Mutating a minibinder against bacterial hypoxanthine phosphoribosyltransferase

The target was a bacterial hypoxanthine phosphoribosyltransferase, an enzyme of purine salvage. The site consisted of an exposed strand, the glycine- and threonine-rich loop leading into it, and a neighbouring helix. All structures and binding outcomes here came from computer modelling, and none was measured.

Target sequence: MHENIERVLIDEKSLKERIAQLGAQISKDYEGQELVVIGLLKGAAYFLTELTQHITVPVRIDFIKASSYGSGTTTTGKVDIQYDTSRNLAGKNILLVDDVIDTGLTLKAVGELLRNRNPKTLKVAAMLDKKERRLVKVLPDYAGFEIPDEFVVGFGLDYDEEYRNLPFIGILKRSVYEK

Starting binder, 94 residues: SRFLGLSLEIDPNDDGTATVIFFVTVETASGRRHVLRAVFPGGIPTDEEIEEKAEELIEQLEDDDEDEDDEEELRELIREAFERLREIIRRLRQ

Modelled complex:
Amino acid sequence: MHENIERVLIDEKSLKERIAQLGAQISKDYEGQELVVIGLLKGAAYFLTELTQHITVPVRIDFIKASSYGSGTTTTGKVDIQYDTSRNLAGKNILLVDDVIDTGLTLKAVGELLRNRNPKTLKVAAMLDKKERRLVKVLPDYAGFEIPDEFVVGFGLDYDEEYRNLPFIGILKRSVYEK
Amino acid sequence: SRFLGLSLEIDPNDDGTATVIFFVTVETASGRRHVLRAVFPGGIPTDEEIEEKAEELIEQLEDDDEDEDDEEELRELIREAFERLREIIRRLRQ
Repeated sequence: MHENIERVLIDEKSLKERIAQLGAQISKDYEGQELVVIGLLKGAAYFLTELTQHITVPVRIDFIKASSYGSGTTTTGKVDIQYDTSRNLAGKNILLVDDVIDTGLTLKAVGELLRNRNPKTLKVAAMLDKKERRLVKVLPDYAGFEIPDEFVVGFGLDYDEEYRNLPFIGILKRSVYEK
Repeated sequence: SRFLGLSLEIDPNDDGTATVIFFVTVETASGRRHVLRAVFPGGIPTDEEIEEKAEELIEQLEDDDEDEDDEEELRELIREAFERLREIIRRLRQ
């Protein structure tokens, strides 16, 4: 166990089993169709790559990097799109993938960005769901695990760009981020 | 600079009120894209509430040093977006 991890919240086996279940469900739901799966960089990269290996319909992948400044709990805000997909999304089935949904604000903003491109469908998959933190009505169409409001890292989730490569979801010790 | 998309949602609350959510996607002359957001938790906003929200967003922009290159253009876009919101609201009242 990494010394900065207080405890493992979701182990590697449980993560991979649940992601395989989500991939199978998505494959059934889109049978005979194609998907464009778009991940929110950097955090969703691990979930996206594991998930898409379990999807049996044709898949194209891409990414968007979006930043939200000064807007976490406010009723106004701006999301800056630092990297946008260049794919033509008109008429396509889009699956927007995120690592964790807490307030839902950034995810909803990126959803509007994509909806403006006239896709055939737009659905959301999230590895982790912090429903307690929600500020807007966002319900993922596919959700891995509902988790408590804890400081989690691993499987793409970071603190100061560290811990993304842990193969599990762990709770970070308070002494690491509060010094 | 231009608008790429605009949406207005009216979501019912459990207590019988509604939350109004306004999004605008803009592209500045530099090619950078931004999604502007305003949430009105007390229902259909008045003209005063719309203006107040626009000024709040402009104030956030002035406090964000990373947007300095686009600041004047974003200020103009915010004002235009909220004028469009006011027009939409006027039509809803008719």

In the starting model, the binder's third strand paired with the target's backbone from Thr75 to Ile81. Its first two strands faced the target helix around Lys108 to Asn116, and its first helix lay beside the target's Thr75 to Lys78. Each mutant was made from the working design, meaning the best so far, and compared with it.

The first mutant combined p.Val39Tyr and p.Gln60Asp. Val39, on the third strand, had backbone pairing and packing with the target's Thr75, while Gln60, on the first helix, hydrogen-bonded to the target's Thr76. The pair came out far behind in the prediction. No reliable bound structure emerged. Tyrosine may have been too bulky beside the loop, but the shorter, charged aspartate could also have been responsible.

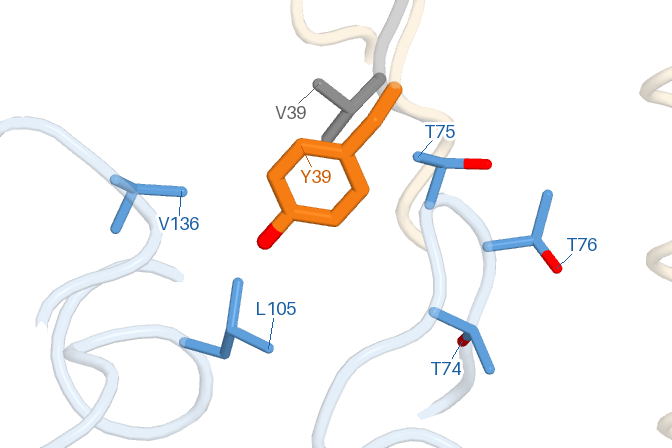
Binder p.Val39Tyr overlaid on the earlier pose near target Thr75 and Val136, with the old side chain gray, the new one orange and target residues blue. Each close-up shows one of several predicted models, with close polar atoms joined by dashes; only those that persist from model to model count as bonds in the text.

Next came p.Arg33Glu, on the third strand. Arg33 paired with and packed against the target's Ile81 and formed a salt bridge to its Asp84, although the target's Arg117 was also close. Predicted binding was sharply reduced. The model could not settle on a complex, probably because reversing the charge turned attraction to Asp84 into repulsion.

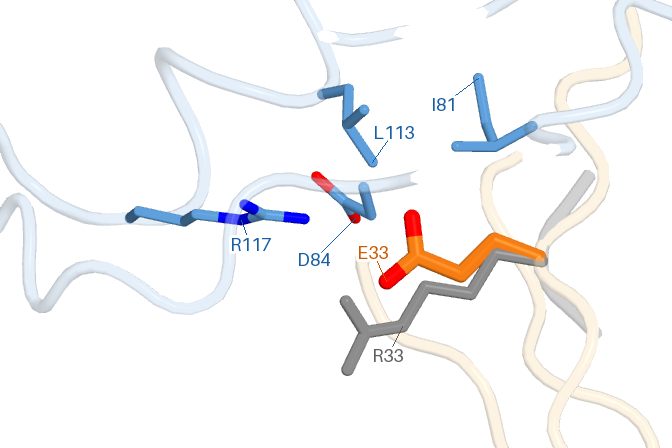
Binder p.Arg33Glu overlaid on the earlier pose, with target Ile81, Asp84 and Arg117.

The mutation p.Val35Met changed a mid-strand residue that paired with the target's Val79 and packed on its Ala109. The calculation strongly disfavored it, leaving the binding mode uncertain. Valine is compact and well suited to strands, and the longer methionine may not have fitted against the target helix.

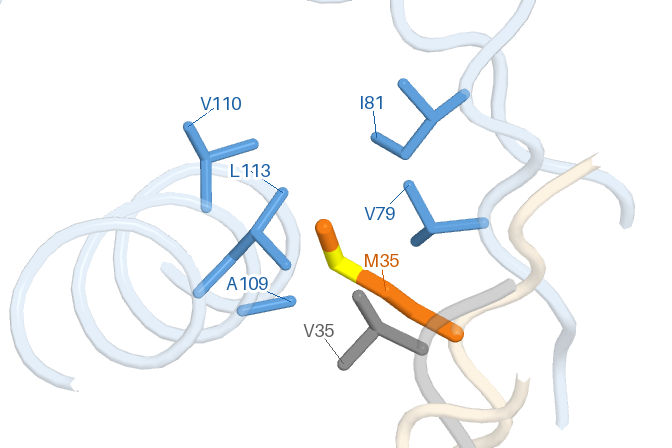
Binder p.Val35Met with target Val79, Ala109 and Leu113.

In p.Val39Arg, the valine resting on the target's Thr75 was replaced on its own. This mutant fell far behind in the prediction, with no dependable placement. A long, charged side chain was presumably a poor substitute for a small hydrophobic one at the end of the strand pairing.

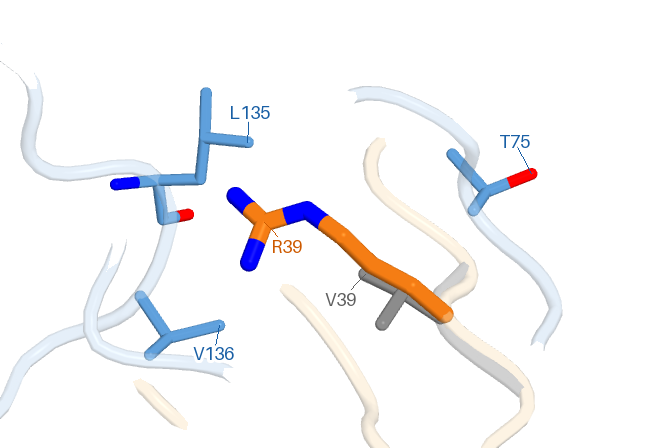
Binder p.Val39Arg overlaid on the earlier pose, with target Thr75, Leu135 and Val136.

With p.Arg33Asp, a short acid replaced the arginine that bridged to the target's Asp84. Predicted binding dropped steeply, and the complex was again uncertain. Both acids had now behaved alike, suggesting that any attraction to the target's Arg117 could not make up for facing Asp84.

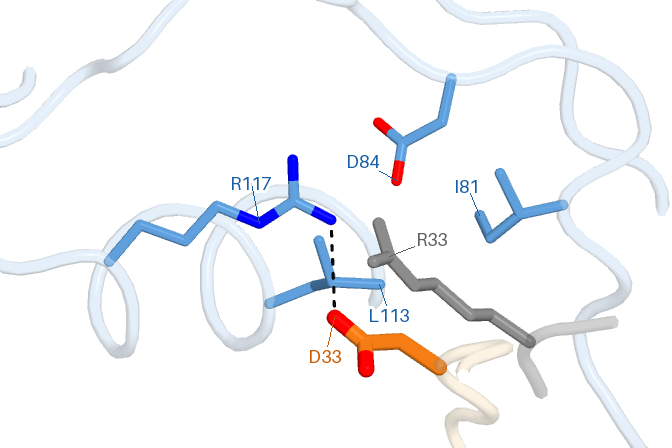
Binder p.Arg33Asp with target Ile81, Asp84 and Arg117.

The neighbouring mutation p.His34Arg removed a histidine that packed on the target's Lys78 and hydrogen-bonded to its Asp80. It was heavily disfavored by the calculation, which gave no trustworthy arrangement. Arginine might have reached Asp80, but putting a long positive side chain beside Lys78 plausibly cost more.

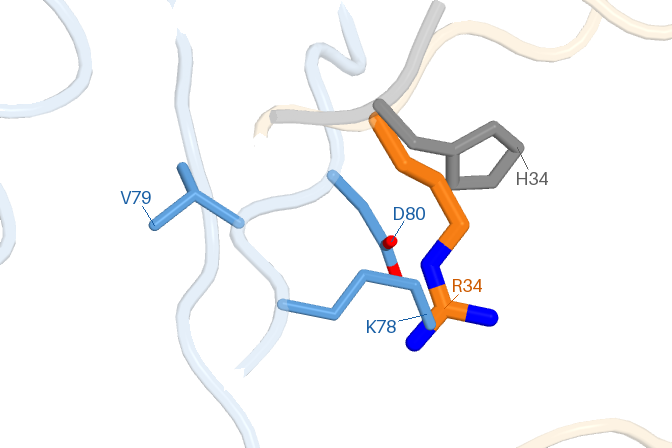
Binder p.His34Arg overlaid on the earlier pose, with target Lys78, Val79 and Asp80.

Another mutant paired p.Phe23Tyr with p.Arg37Ile. Phe23, on the second strand, lay across the target's Lys108, Ala109 and Glu112. Arg37, on the third, paired with the target's Gly77, packed on its Leu105 and hydrogen-bonded to the backbone of its Thr74 and Thr76. Together they came out far behind in the prediction, without a credible docked structure. Tyrosine's hydroxyl may have been awkward to bury, and isoleucine cannot make arginine's side-chain hydrogen bonds, but the two effects could not be separated.

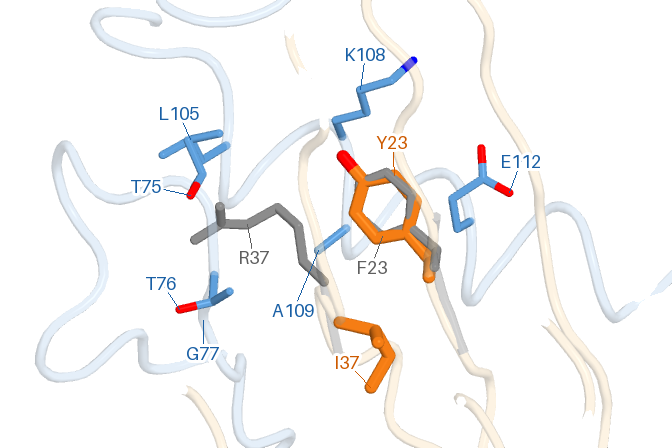
Binder p.Arg37Ile and p.Phe23Tyr overlaid on the earlier pose, with target Thr76, Gly77, Leu105 and Ala109.

In a binder loop, p.Glu66Met replaced a glutamate hydrogen-bonded to the target's Tyr69. Predicted binding was greatly reduced, and the binder's position became unclear. Losing that bond and a negative charge near the target's Lys78 may have mattered, though one peripheral contact hardly explained so large a change.

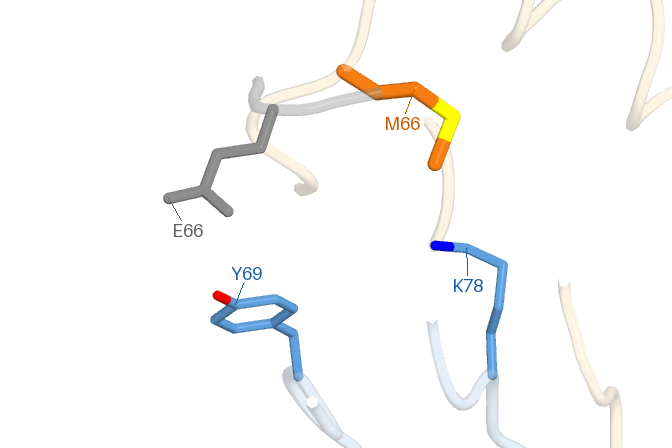
Binder p.Glu66Met overlaid on the earlier pose, with target Tyr69 and Lys78.

Then p.Glu9Lys was combined with p.Ala38Ser. Glu9, on the first strand, formed a salt bridge with the target's Lys108 while sitting near its Glu112, and Ala38 only grazed the target's Thr75. The calculation strongly disfavored the combination and offered no firm pose. Setting lysine against Lys108 was the likelier cause, although the serine was never tested separately.

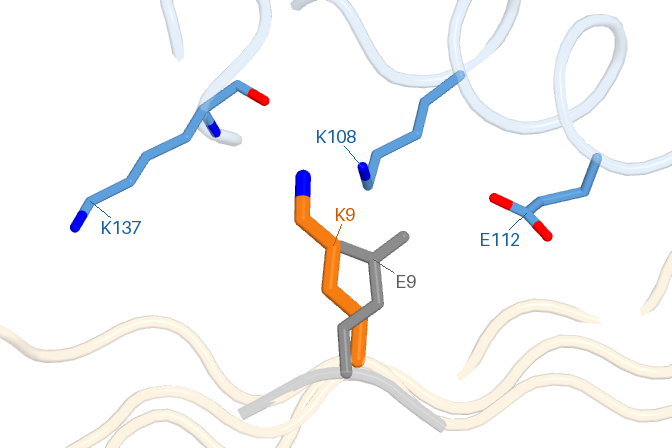
Binder p.Glu9Lys overlaid on the earlier pose, with target Lys108, Glu112 and Lys137.

The single mutation p.Phe23Arg exchanged the ring covering the target's Lys108, Ala109 and Glu112 for a positive side chain. It came out far behind in the prediction, with no well-defined complex. Despite the nearby glutamate, this spot seemed to need a nonpolar surface over the alanine and the hydrocarbon portions of its charged neighbours.

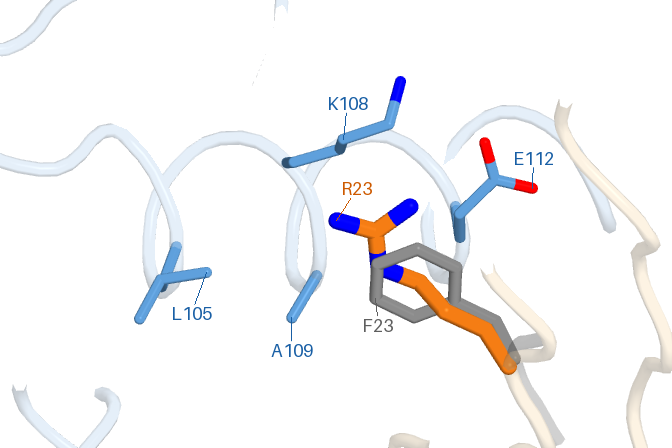
Binder p.Phe23Arg overlaid on the earlier pose, with target Lys108, Ala109 and Glu112.

On the first helix, p.Glu56Arg reversed the charge of a residue that just brushed the target's Thr75 and Thr76. Predicted binding was much reduced, and the model could not place the binder reliably. Such faint starting contacts did not explain the result, though arginine might have crowded the loop.

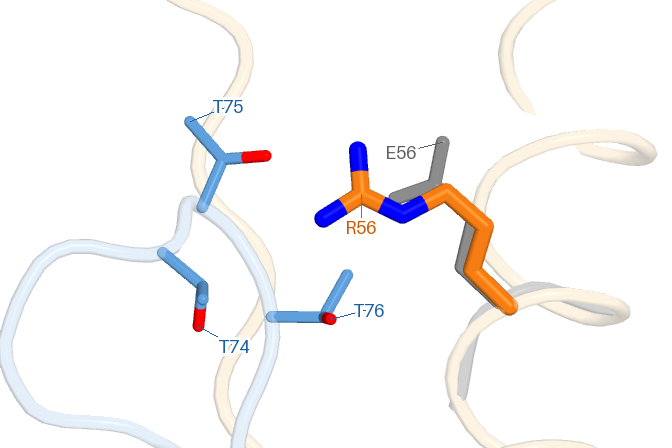
Binder p.Glu56Arg overlaid on the earlier pose, with target Thr74, Thr75 and Thr76.

The next mutant carried p.Gly5Leu and p.Gln60Thr. Gly5, on the first strand, scarcely contacted the target's Asn116, and Gln60 hydrogen-bonded to the target's Thr76. This pair came out behind in the prediction. Leu5 packed on the target's Glu112 and Asn116, but Thr60 lost the hydrogen bond and only skimmed the target's Tyr69. The binder's Thr25 also lost its bond to Asn116. The added packing apparently did not offset the losses, whichever mutation caused them.

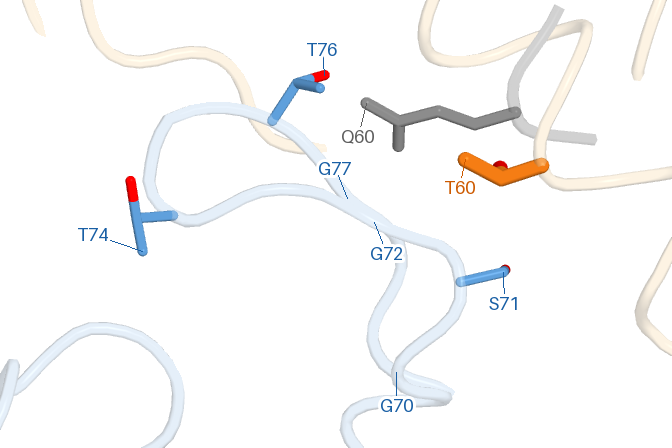
Binder p.Gln60Thr with target Ser71, Gly72 and Thr76.

After that, p.Thr25Val was tried with p.Arg37Gln. Thr25, on the second strand, hydrogen-bonded to the target's Asn116, while Arg37 reached the target's loop backbone and Leu105. Predicted binding was essentially unchanged, so the working design stayed. Val25 packed on the target's Glu112 and Leu113. Gln37 kept its pairing and packing with the target's Gly77 but gave up the loop hydrogen bonds and Leu105. A gain may have cancelled a loss, and in this pairing at least, the arginine was dispensable.

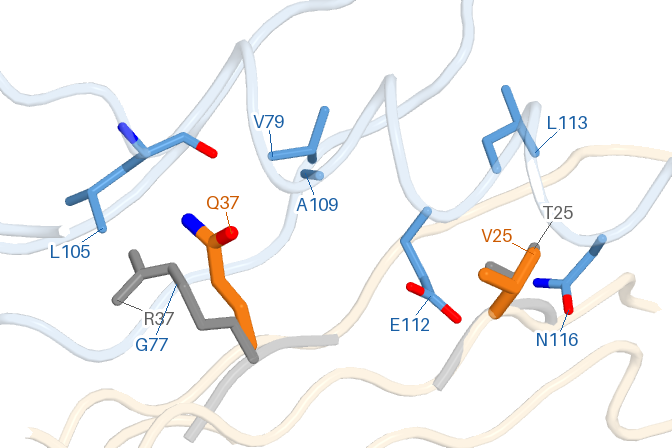
Binder p.Arg37Gln and p.Thr25Val with target Gly77, Leu105, Leu113 and Asn116.

Two first-helix mutations, p.Glu56Met and p.Leu61Tyr, followed. Glu56 lay at the fringe of the target's Thr75 and Thr76, and Leu61 packed on the target's Lys78. The calculation disfavored this mutant by a wide margin and found no convincing bound form. Tyrosine may have crowded the strand, or the glutamate, now removed in two mutants, may have mattered more than its contacts suggested.

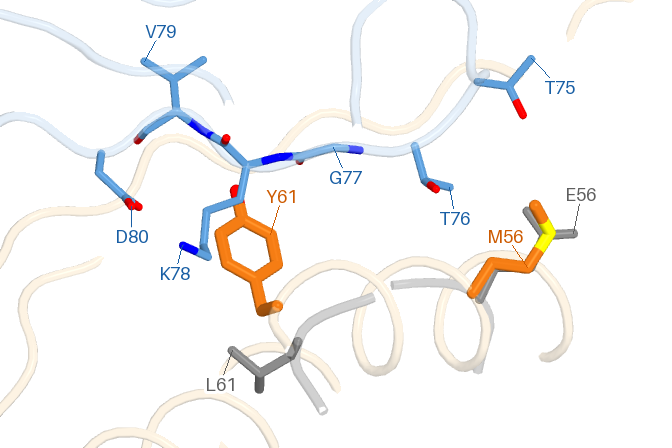
Binder p.Leu61Tyr and p.Glu56Met overlaid on the earlier pose, with target Thr75, Thr76 and Lys78.

With p.Val39Ile, the residue paired and packed with the target's Thr75 grew by one carbon. Predicted binding was greatly improved, and this became the working design. Ile39 kept both contacts, while the binder's first helix gained several: Glu56 hydrogen-bonded to the target's Thr76, Leu57 packed on that threonine, and Gln60 packed on the target's Ser71. Isoleucine retained valine's branched, hydrophobic shape, unlike tyrosine or arginine, and its modest extra bulk probably helped seat the loop.

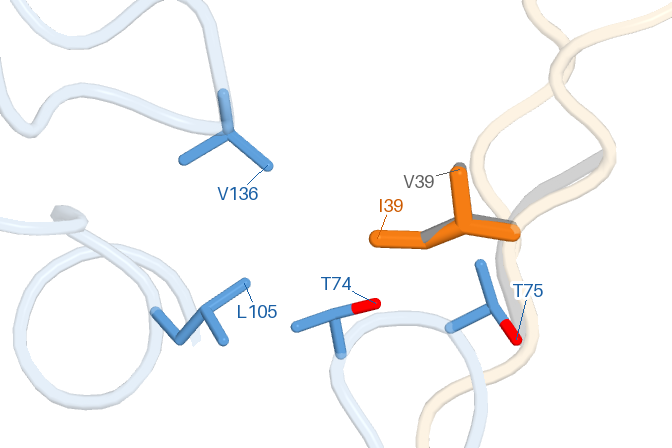
Binder p.Val39Ile with target Thr75, Leu105 and Val136.

On that background came p.Thr25Ile and p.His34Ile. Thr25 hydrogen-bonded to the target's Asn116, and His34 contacted the target's Lys78 and Asp80. The pair came out ahead in the prediction and was carried forward. Ile25 packed on the target's Glu112, Leu113 and Asn116, whereas Ile34 made only glancing contact. The binder's Leu4 gained a backbone hydrogen bond to Asn116, although Arg37 lost its bond to the target's Thr74 and Leu61 left the target's Lys78. Better coverage of the helix was a plausible reason, but isoleucine's preference for strands could have helped at either position.

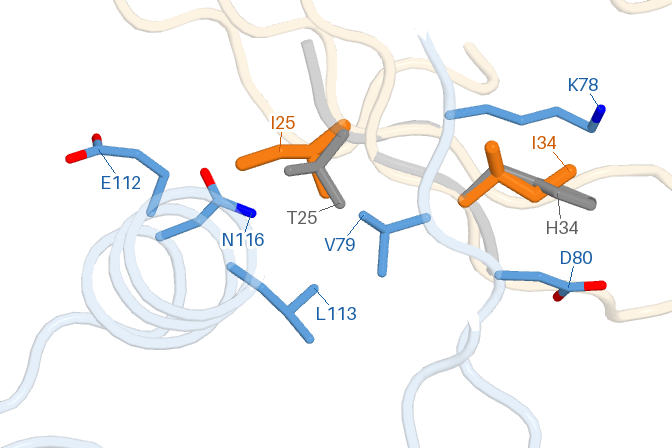
Binder p.Thr25Ile and p.His34Ile with target Lys78, Asp80, Leu113 and Asn116.

A further mutant combined p.Pro41Arg and p.Gln60Tyr. Pro41, in a loop, packed on the target's Thr75. Gln60 by now lay against the target's Ser71, Gly72 and Thr76, still hydrogen-bonding to Thr76. The calculation favored neither design, and the mutations were not kept. Arg41 hydrogen-bonded to the backbone of the target's Leu135, while Tyr60 bonded to the backbone of the target's Tyr69 and packed on its Tyr69, Gly70 and Gly77. The mutant seemed to trade one set of contacts for an equivalent one.

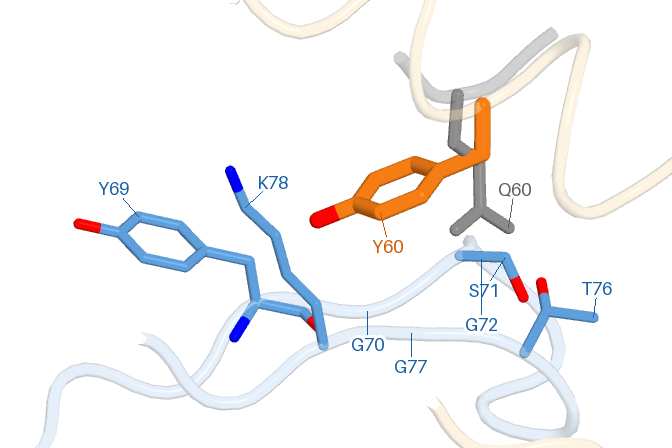
Binder p.Gln60Tyr with target Tyr69, Gly70, Thr76 and Gly77.

The mutation p.Arg33Lys changed the residue that paired with the target's Ile81 and bridged to its Asp84. Predicted binding stayed about level, and arginine was retained. Lys33 reproduced those contacts and remained near the target's Arg117. Set beside the two acids, this suggested that a long, positive side chain mattered more than arginine specifically.

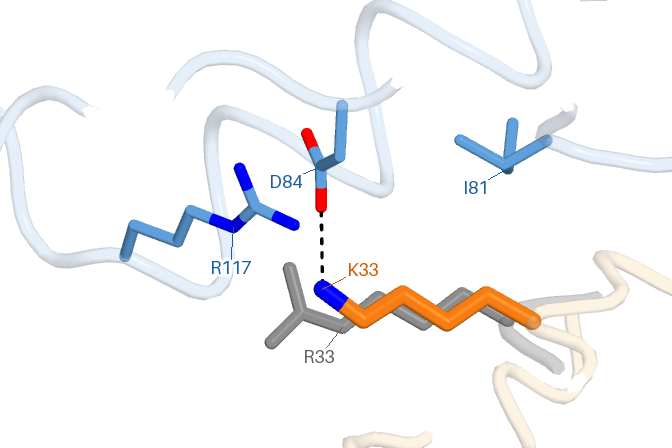
Binder p.Arg33Lys with target Ile81, Asp84 and Arg117.

The best design overall carried p.Thr25Ile, p.His34Ile and p.Val39Ile. It came out far ahead of the start in the prediction, with a confidently modelled interface.

Final binder: SRFLGLSLEIDPNDDGTATVIFFVIVETASGRRIVLRAIFPGGIPTDEEIEEKAEELIEQLEDDDEDEDDEEELRELIREAFERLREIIRRLRQ

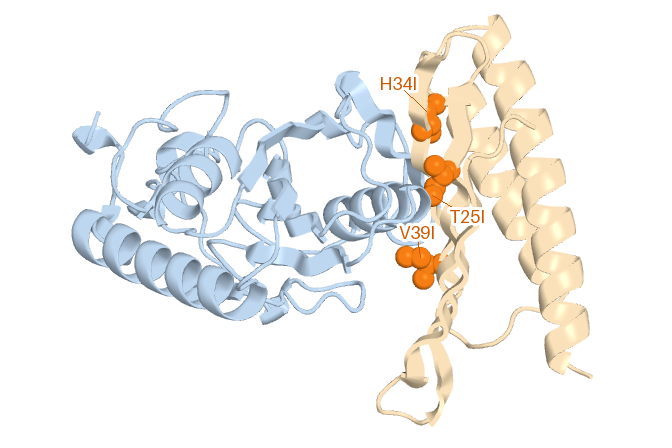
The final complex, with the target pale blue, the binder pale orange and the side chains that differ from the start as orange spheres.

For this target, the predictions favored a binder strand paired along the target's Thr75 to Ile81, with branched hydrophobic side chains at binder positions 35 and 39. Valine suited 35, and isoleucine at 39 gave the clearest single gain. Position 33 needed arginine or lysine facing the target's Asp84. Against the target helix, the favored arrangement was Phe23 with Ile25, the latter supported only together with Ile34. The binder's Glu9, Glu56 and Glu66 were best left alone, though the evidence for Glu9 came from a double mutant. Positions 37, 41 and 60 tolerated some substitutions in pairs, without net benefit.

The changes the predictions argued against were acids at 33, methionine at 35 or 66, and arginine at 23, 34, 39 or 56. Overall, they favored small hydrophobic adjustments that preserved the strand pairing and the existing salt bridges.